# Mutations in a minibinder against receptor-type tyrosine-protein phosphatase beta

The target was a fibronectin type-III domain of human receptor-type tyrosine-protein phosphatase beta.

Target sequence: QVTDLHVANQGMTSSLFTNWTQAQGDVEFYQVLLIHENVVIKNESISSETSRYSFHSLKSGSLYSVVVTTVSGGISSRQVVVEGRT

Starting binder sequence: SKRRRYRLELVYRDEDGKERTLVIEIEVDEDGLIKAVIDPFPVKSAERLKRLQILTLQAIREALRAPGEDPKEIFKKVIPELEVISAKLTEVQ

All structures and binding effects described here, however plausible, were computed rather than measured.

## 1. Binder positions 23, 34, 35 and 61

The first mutant combined p.Val23Arg, p.Ile34Asp, p.Lys35Ser and p.Arg61Lys, and its predicted binding was weaker than that of the starting design, which remained the baseline. On the binder's third strand, Asp34 kept backbone pairing with target Glu83 but lost isoleucine's packing and an additional hydrogen bond. On the first helix, Lys61 preserved the salt bridge to Glu83 but not the hydrogen bond to target Ser65. Either loss may have contributed.

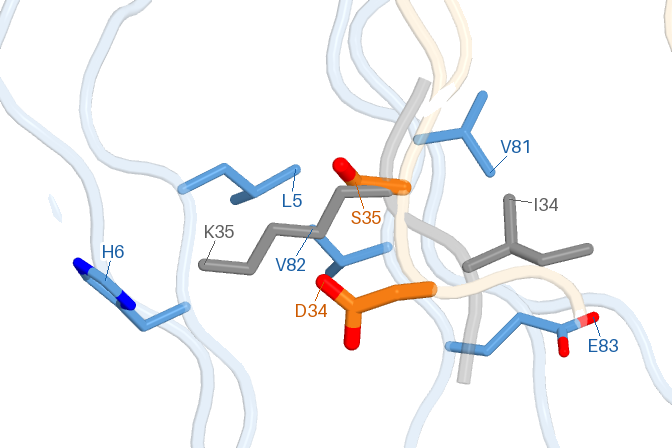
Mutations p.Ile34Asp and p.Lys35Ser near target Val82 and Glu83, with old side chains gray, new ones orange and target residues blue. The close-ups each come from a single predicted structure, whose polar contacts are dashed; a bond that most other predictions lack is treated as absent in the text.

## 2. Binder positions 34, 37, 39 and 54

Together, p.Ile34Thr, p.Val37Ile, p.Asp39Ala and p.Ile54Val appeared detrimental to predicted binding and were dropped. Thr34 no longer rested against target Glu83, and Ala39, in the loop after the third strand, could not form aspartate's salt bridge with target Arg78. New hydrogen bonds to target Gln79 and Thr69 apparently did not compensate.

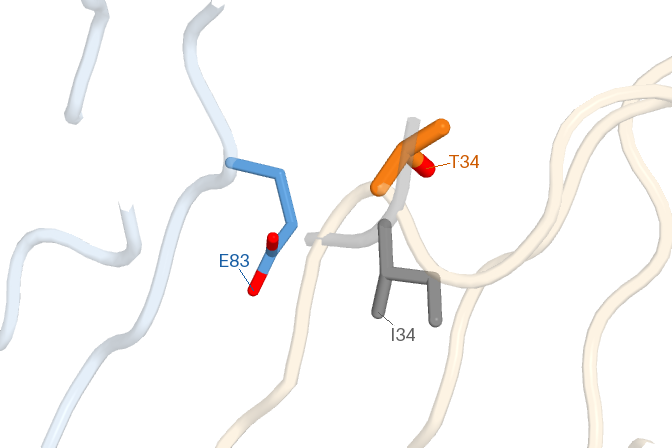
Mutation p.Ile34Thr beside target Glu83.

## 3. Binder position 54

On its own, p.Ile54Val made for a better predicted binder, which became the baseline. The shorter helix side chain met target Ile35 and Asn38 instead of Asn38 and Val40. Binder Gln58 and Arg61 also gained contacts with Asn38, suggesting that the reduced bulk let the helix settle more favorably.

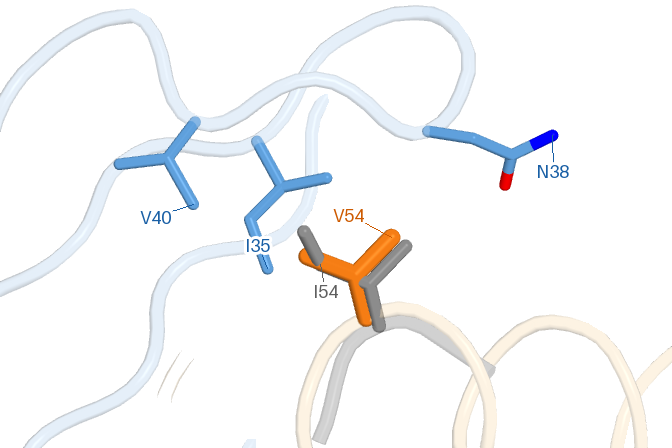
Mutation p.Ile54Val among target Ile35, Asn38 and Val40.

## 4. Binder position 35

For p.Lys35Gly, computed binding was far weaker than that of the baseline, which stood. Lysine had lain against target Val82, whereas glycine only grazed it, and neighboring binder Ile34 lost contacts with target Glu83. Glycine probably both removed a packing surface and loosened the pairing strand.

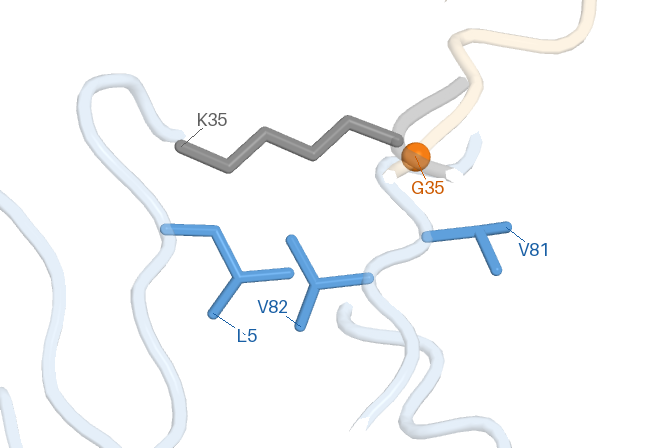
Mutation p.Lys35Gly near target Leu5, Val81 and Val82.

## 5. Binder positions 33, 37, 38 and 46

The set p.Leu33Asp, p.Val37Leu, p.Ile38Leu and p.Ala46Lys appeared severely detrimental to modelled binding and was discarded. Asp33 gained a salt bridge with target Arg85 but placed a negative charge beside target Glu83. Leu38 kept backbone pairing with target Gln79 while losing isoleucine's packing, and Lys46 made no lasting contact. Repulsion and poorer packing were both plausible causes.

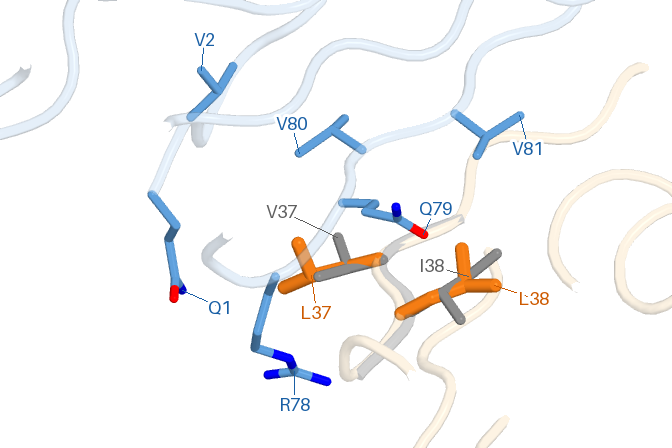
Mutations p.Val37Leu and p.Ile38Leu along target Arg78 to Val81.

## 6. Binder positions 36 and 37

Against the target, p.Ala36Leu with p.Val37His made for a worse predicted binder, and neither was kept. Leu36 added packing against target Val81, while His37 lay against target Val80 instead of Arg78. These contacts did not clearly explain the decline.

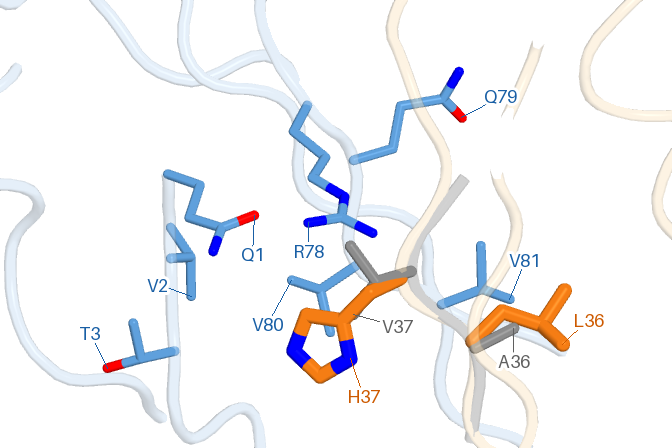
Mutations p.Ala36Leu and p.Val37His near target Arg78, Val80 and Val81.

## 7. Binder positions 38, 39, 53 and 58

This mutant carried p.Ile38Lys, p.Asp39Thr, p.Gln53Val and p.Gln58Glu, and its predicted binding fell far below that of the baseline, which was retained. It could not be placed reliably on the target. The replaced residues had engaged target Arg78, Gln79 and Asn38, so strand, loop and helix may have lost their hold together.

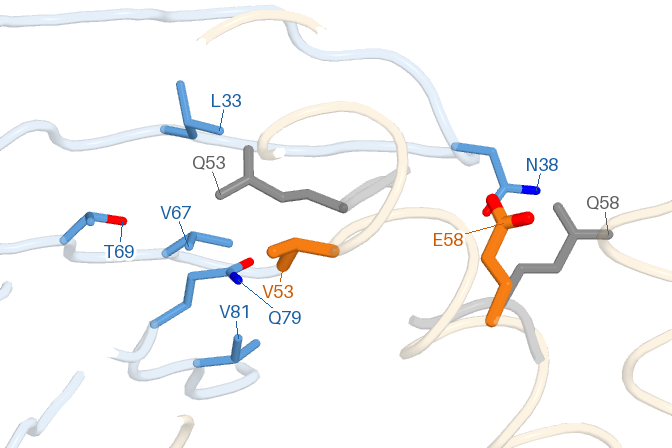
Mutations p.Gln53Val and p.Gln58Glu, laid onto the baseline's pose, near target Asn38, Thr69 and Gln79.

## 8. Binder positions 50 and 53

The helix pair p.Lys50Met and p.Gln53Met appeared inconsequential for predicted binding and was not adopted. Met50 reached target Val40 as well as target Leu33, while Met53 still touched target Gln79 but lacked glutamine's hydrogen bond. The hydrophobic gain may have balanced the polar loss.

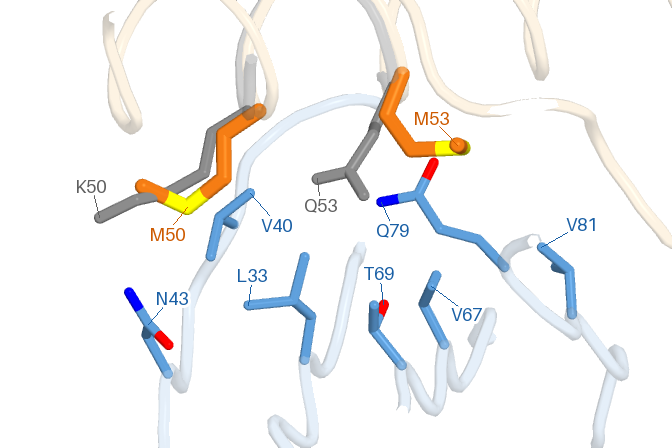
Mutations p.Lys50Met and p.Gln53Met near target Leu33, Val40 and Gln79.

## 9. Binder positions 35, 37, 50 and 57

Jointly, p.Lys35Arg, p.Val37Leu, p.Lys50Ile and p.Leu57Ile made for a better predicted binder, and all four entered the baseline. Arg35 kept lysine's packing against target Val82 and added a hydrogen bond to the backbone of target Leu5, a task suited to its long reach. Leu37 met target Val80 instead of Arg78, while Ile50 and Ile57 maintained contact with target Leu33 and Val81, respectively. No single mutation could be credited.

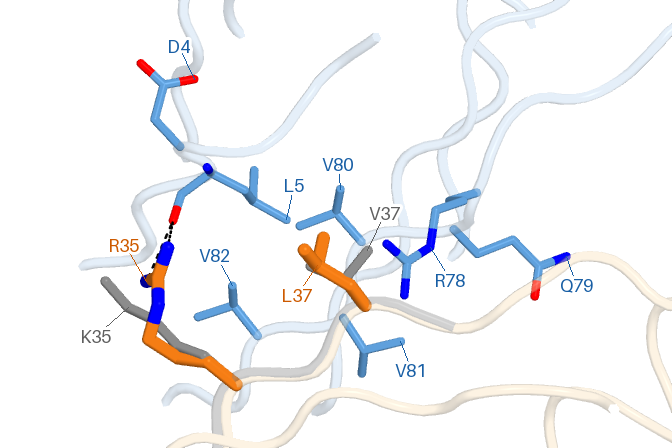
Mutations p.Lys35Arg and p.Val37Leu near target Leu5, Val80 and Val82.

## 10. Binder positions 35, 36, 37 and 58

With p.Arg35Pro, p.Ala36Lys, p.Leu37Pro and p.Gln58Arg, computed binding was far weaker, and the baseline stood. No dependable bound arrangement emerged. Proline lacks an amide hydrogen and fits poorly within strands, so the prolines probably distorted the segment that had run along target Val80 to Val82.

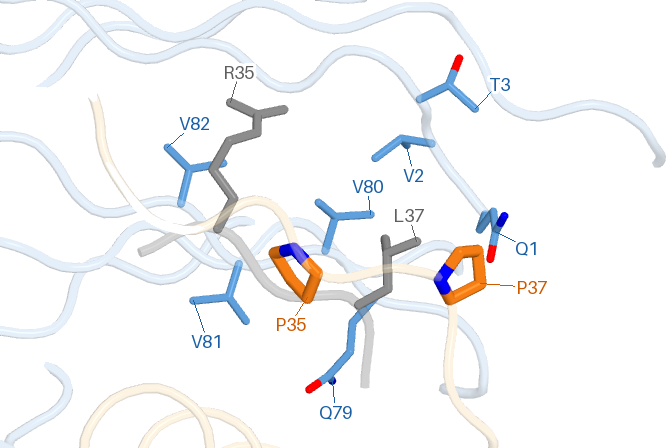
Mutations p.Arg35Pro and p.Leu37Pro with target Gln79 to Val82.

## 11. Binder position 38

Alone, p.Ile38Ser appeared detrimental to predicted binding and was rejected. Serine preserved backbone pairing with target Gln79 but lost isoleucine's packing against Gln79 and Val81, and binder Pro40 lost touch with target Arg78. Backbone pairing here seemed to need the support of a hydrophobic side chain.

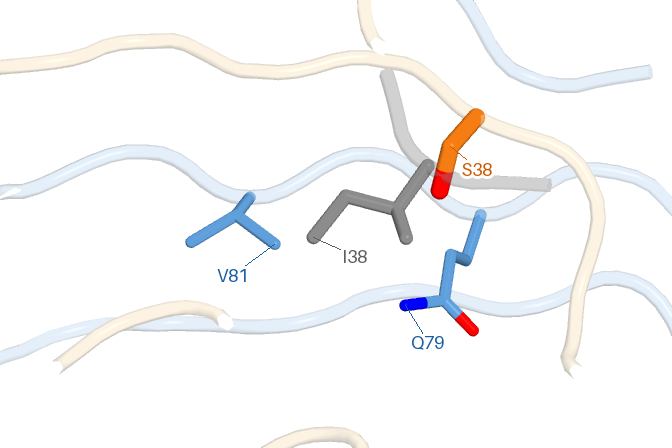
Mutation p.Ile38Ser beside target Gln79 and Val81.

## 12. Binder positions 33 and 34

Combining p.Leu33Lys and p.Ile34Leu made for essentially unchanged predicted binding, and the baseline stayed. Both residues reproduced the earlier contacts with target Glu83, presumably because leucine and the hydrocarbon stem of lysine offered similar packing surfaces.

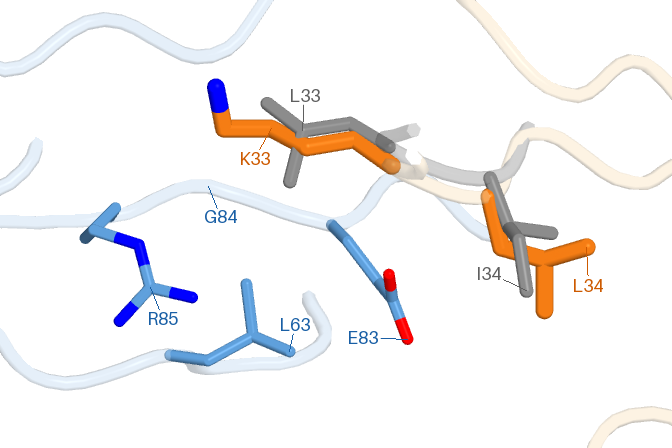
Mutations p.Leu33Lys and p.Ile34Leu near target Leu63, Glu83 and Arg85.

## 13. Binder positions 35 and 88

The mutant assessed here bore p.Arg35Ser and p.Lys88Glu, and its modelled binding was weaker than the baseline's, so it was set aside. Ser35 still touched target Val82 but lost the hydrogen bond to target Leu5. Position 88, on the fourth strand, made no lasting target contact in either form, although an indirect effect of its charge reversal remained possible.

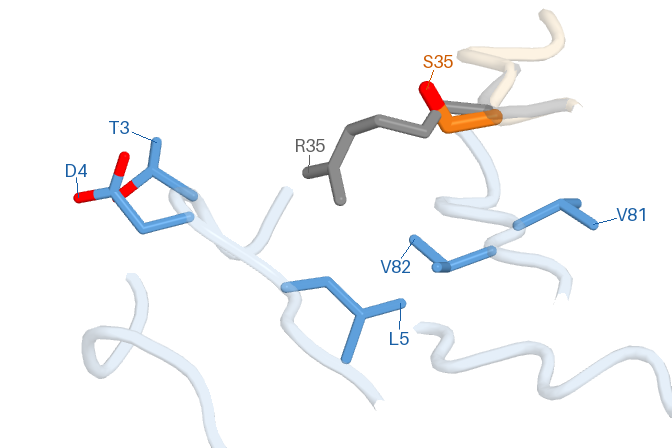
Mutation p.Arg35Ser near target Leu5 and Val82.

## 14. Binder positions 24, 34, 36 and 58

Collectively, p.Ile24Phe, p.Ile34Thr, p.Ala36Lys and p.Gln58Arg appeared detrimental to computed binding and were not retained. Thr34 added a hydrogen bond and Lys36 a salt bridge to target Glu83, yet binder Arg61 lost its bond to target Ser65. Phe24 had no stable target contact. The contacts left the result largely unexplained, though new polar pairs may not have repaid the cost of displacing water.

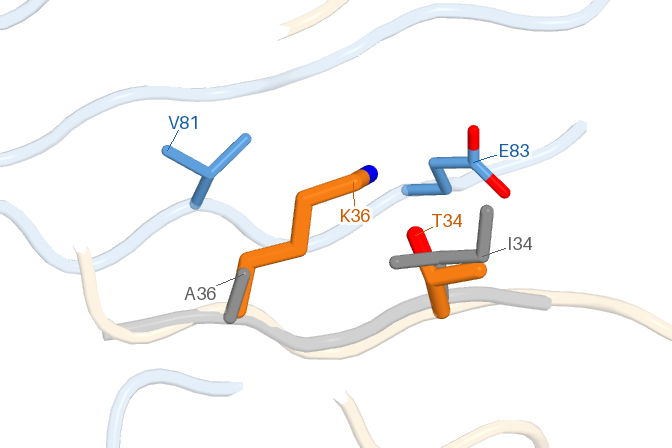
Mutations p.Ile34Thr and p.Ala36Lys beside target Val81 and Glu83.

## 15. Binder positions 35 and 39

Pairing p.Arg35Ser with p.Asp39Ser made for about the same predicted binding, leaving the baseline in place. The hydrogen bond to target Leu5 and Asp39's salt bridge to target Arg78 disappeared. However, the backbones of binder Ile38 and Ser39 gained hydrogen bonds to target Gln79, and binder Gln53 gained one to target Thr69, perhaps offsetting those losses.

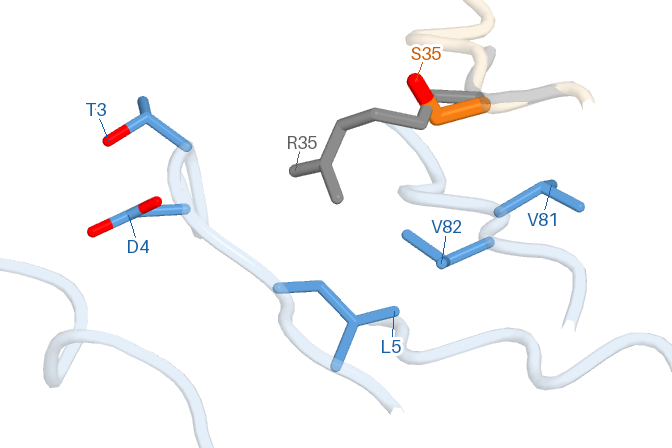
Mutation p.Arg35Ser with target Asp4, Leu5 and Val82.

## 16. Binder position 35

For p.Arg35Met alone, predicted binding was weaker than the baseline's, so arginine stayed. Methionine retained packing against target Val82 but could not donate a hydrogen bond to the backbone of target Leu5. This suggested that arginine's polar tip contributed something that length alone could not.

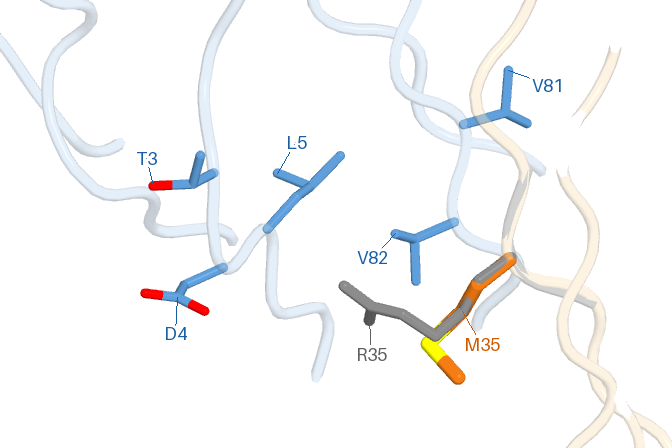
Mutation p.Arg35Met near target Leu5 and Val82.

## 17. Binder positions 40 and 89

Together, p.Pro40Glu and p.Leu89Lys appeared beneficial to predicted binding, and both joined the baseline. Proline had touched target Ser77 and Arg78; Glu40 rested against Arg78 without forming a salt bridge. The backbones of binder Ile38 and Asp39 gained hydrogen bonds to target Gln79, although Ile38 lost contact with target Val81. Removing proline may have let the loop adjust, but Lys89, outside the interface, could have acted indirectly.

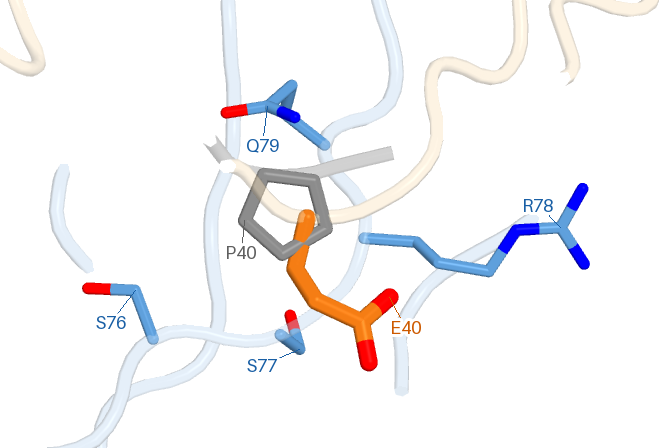
Mutation p.Pro40Glu beside target Ser76 to Gln79.

## 18. Binder position 33

Against the target, p.Leu33Arg made for little change in expected binding and was not carried forward. Arginine gave up leucine's packing against target Glu83 and approached the similarly charged target Arg85. Tolerance of both changes suggested that this end of the strand contributed little.

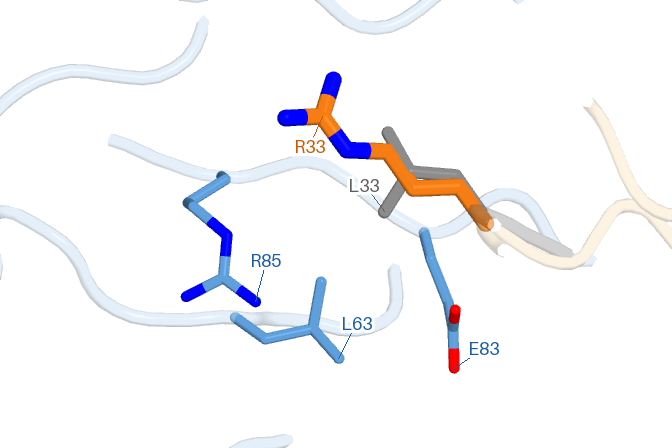
Mutation p.Leu33Arg near target Leu63, Glu83 and Arg85.

## 19. Binder positions 49 and 50

This mutant held p.Leu49Val and p.Ile50Val, and its computed binding was on par with that of the baseline, which was kept. Position 49 only brushed the target before and after, and Val50 still met target Leu33. Smaller hydrophobic side chains seemed sufficient on this part of the helix.

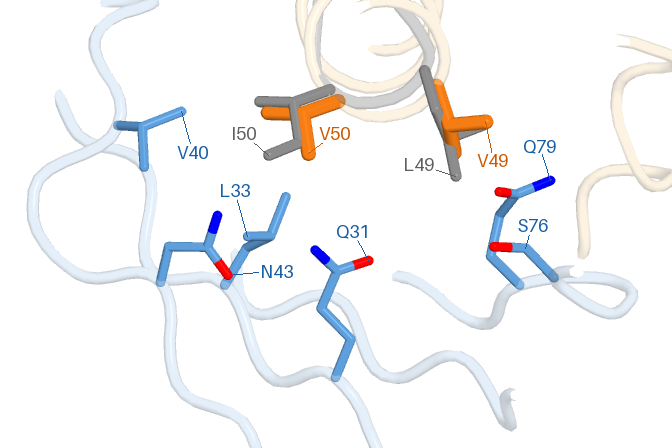
Mutations p.Leu49Val and p.Ile50Val near target Leu33, Ser76 and Gln79.

## The final design and what the predictions favored

The best design was mutant 17, predicted to bind far better than the start. It carried p.Lys35Arg, p.Val37Leu, p.Pro40Glu, p.Lys50Ile, p.Ile54Val, p.Leu57Ile and p.Leu89Lys.

Final binder sequence: SKRRRYRLELVYRDEDGKERTLVIEIEVDEDGLIRALIDEFPVKSAERLIRLQVLTIQAIREALRAPGEDPKEIFKKVIPELEVISAKKTEVQ

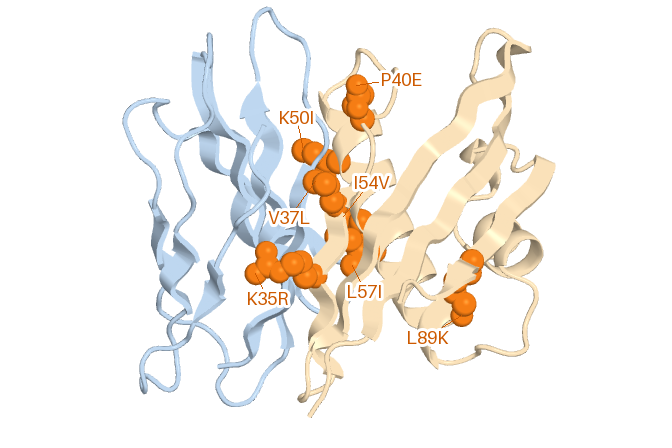
The whole final complex, with the target pale blue, the binder pale orange and side chains differing from the start as orange spheres.

The predictions favored an intact binder strand whose residues 34, 36 and 38 paired with the backbones of target Glu83, Val81 and Gln79. Along it, they preferred isoleucine or leucine at 34, arginine at 35 to reach target Leu5, and isoleucine at 38. Alanine was the safest choice at 36, although larger residues were tried only in combination. In the final model, binder Glu25, Asp39 and Glu40 gathered around target Arg78, but the Asp39 salt bridge seemed replaceable.

On the binder's helix, the predictions favored valine over isoleucine at 54, facing target Ile35 and Asn38. Hydrophobic residues at 50 and 57 covered target Leu33 and Val81, while binder Gln53 bonded to target Thr69 and Gln79, and binder Arg61 to target Asn38, Ser65 and Glu83. The largest predicted losses came with glycine at 35 and with combinations that put prolines in the pairing strand, aspartate at 33 beside target Glu83, or lysine at 38 alongside changes to the loop and helix, making these the changes to avoid.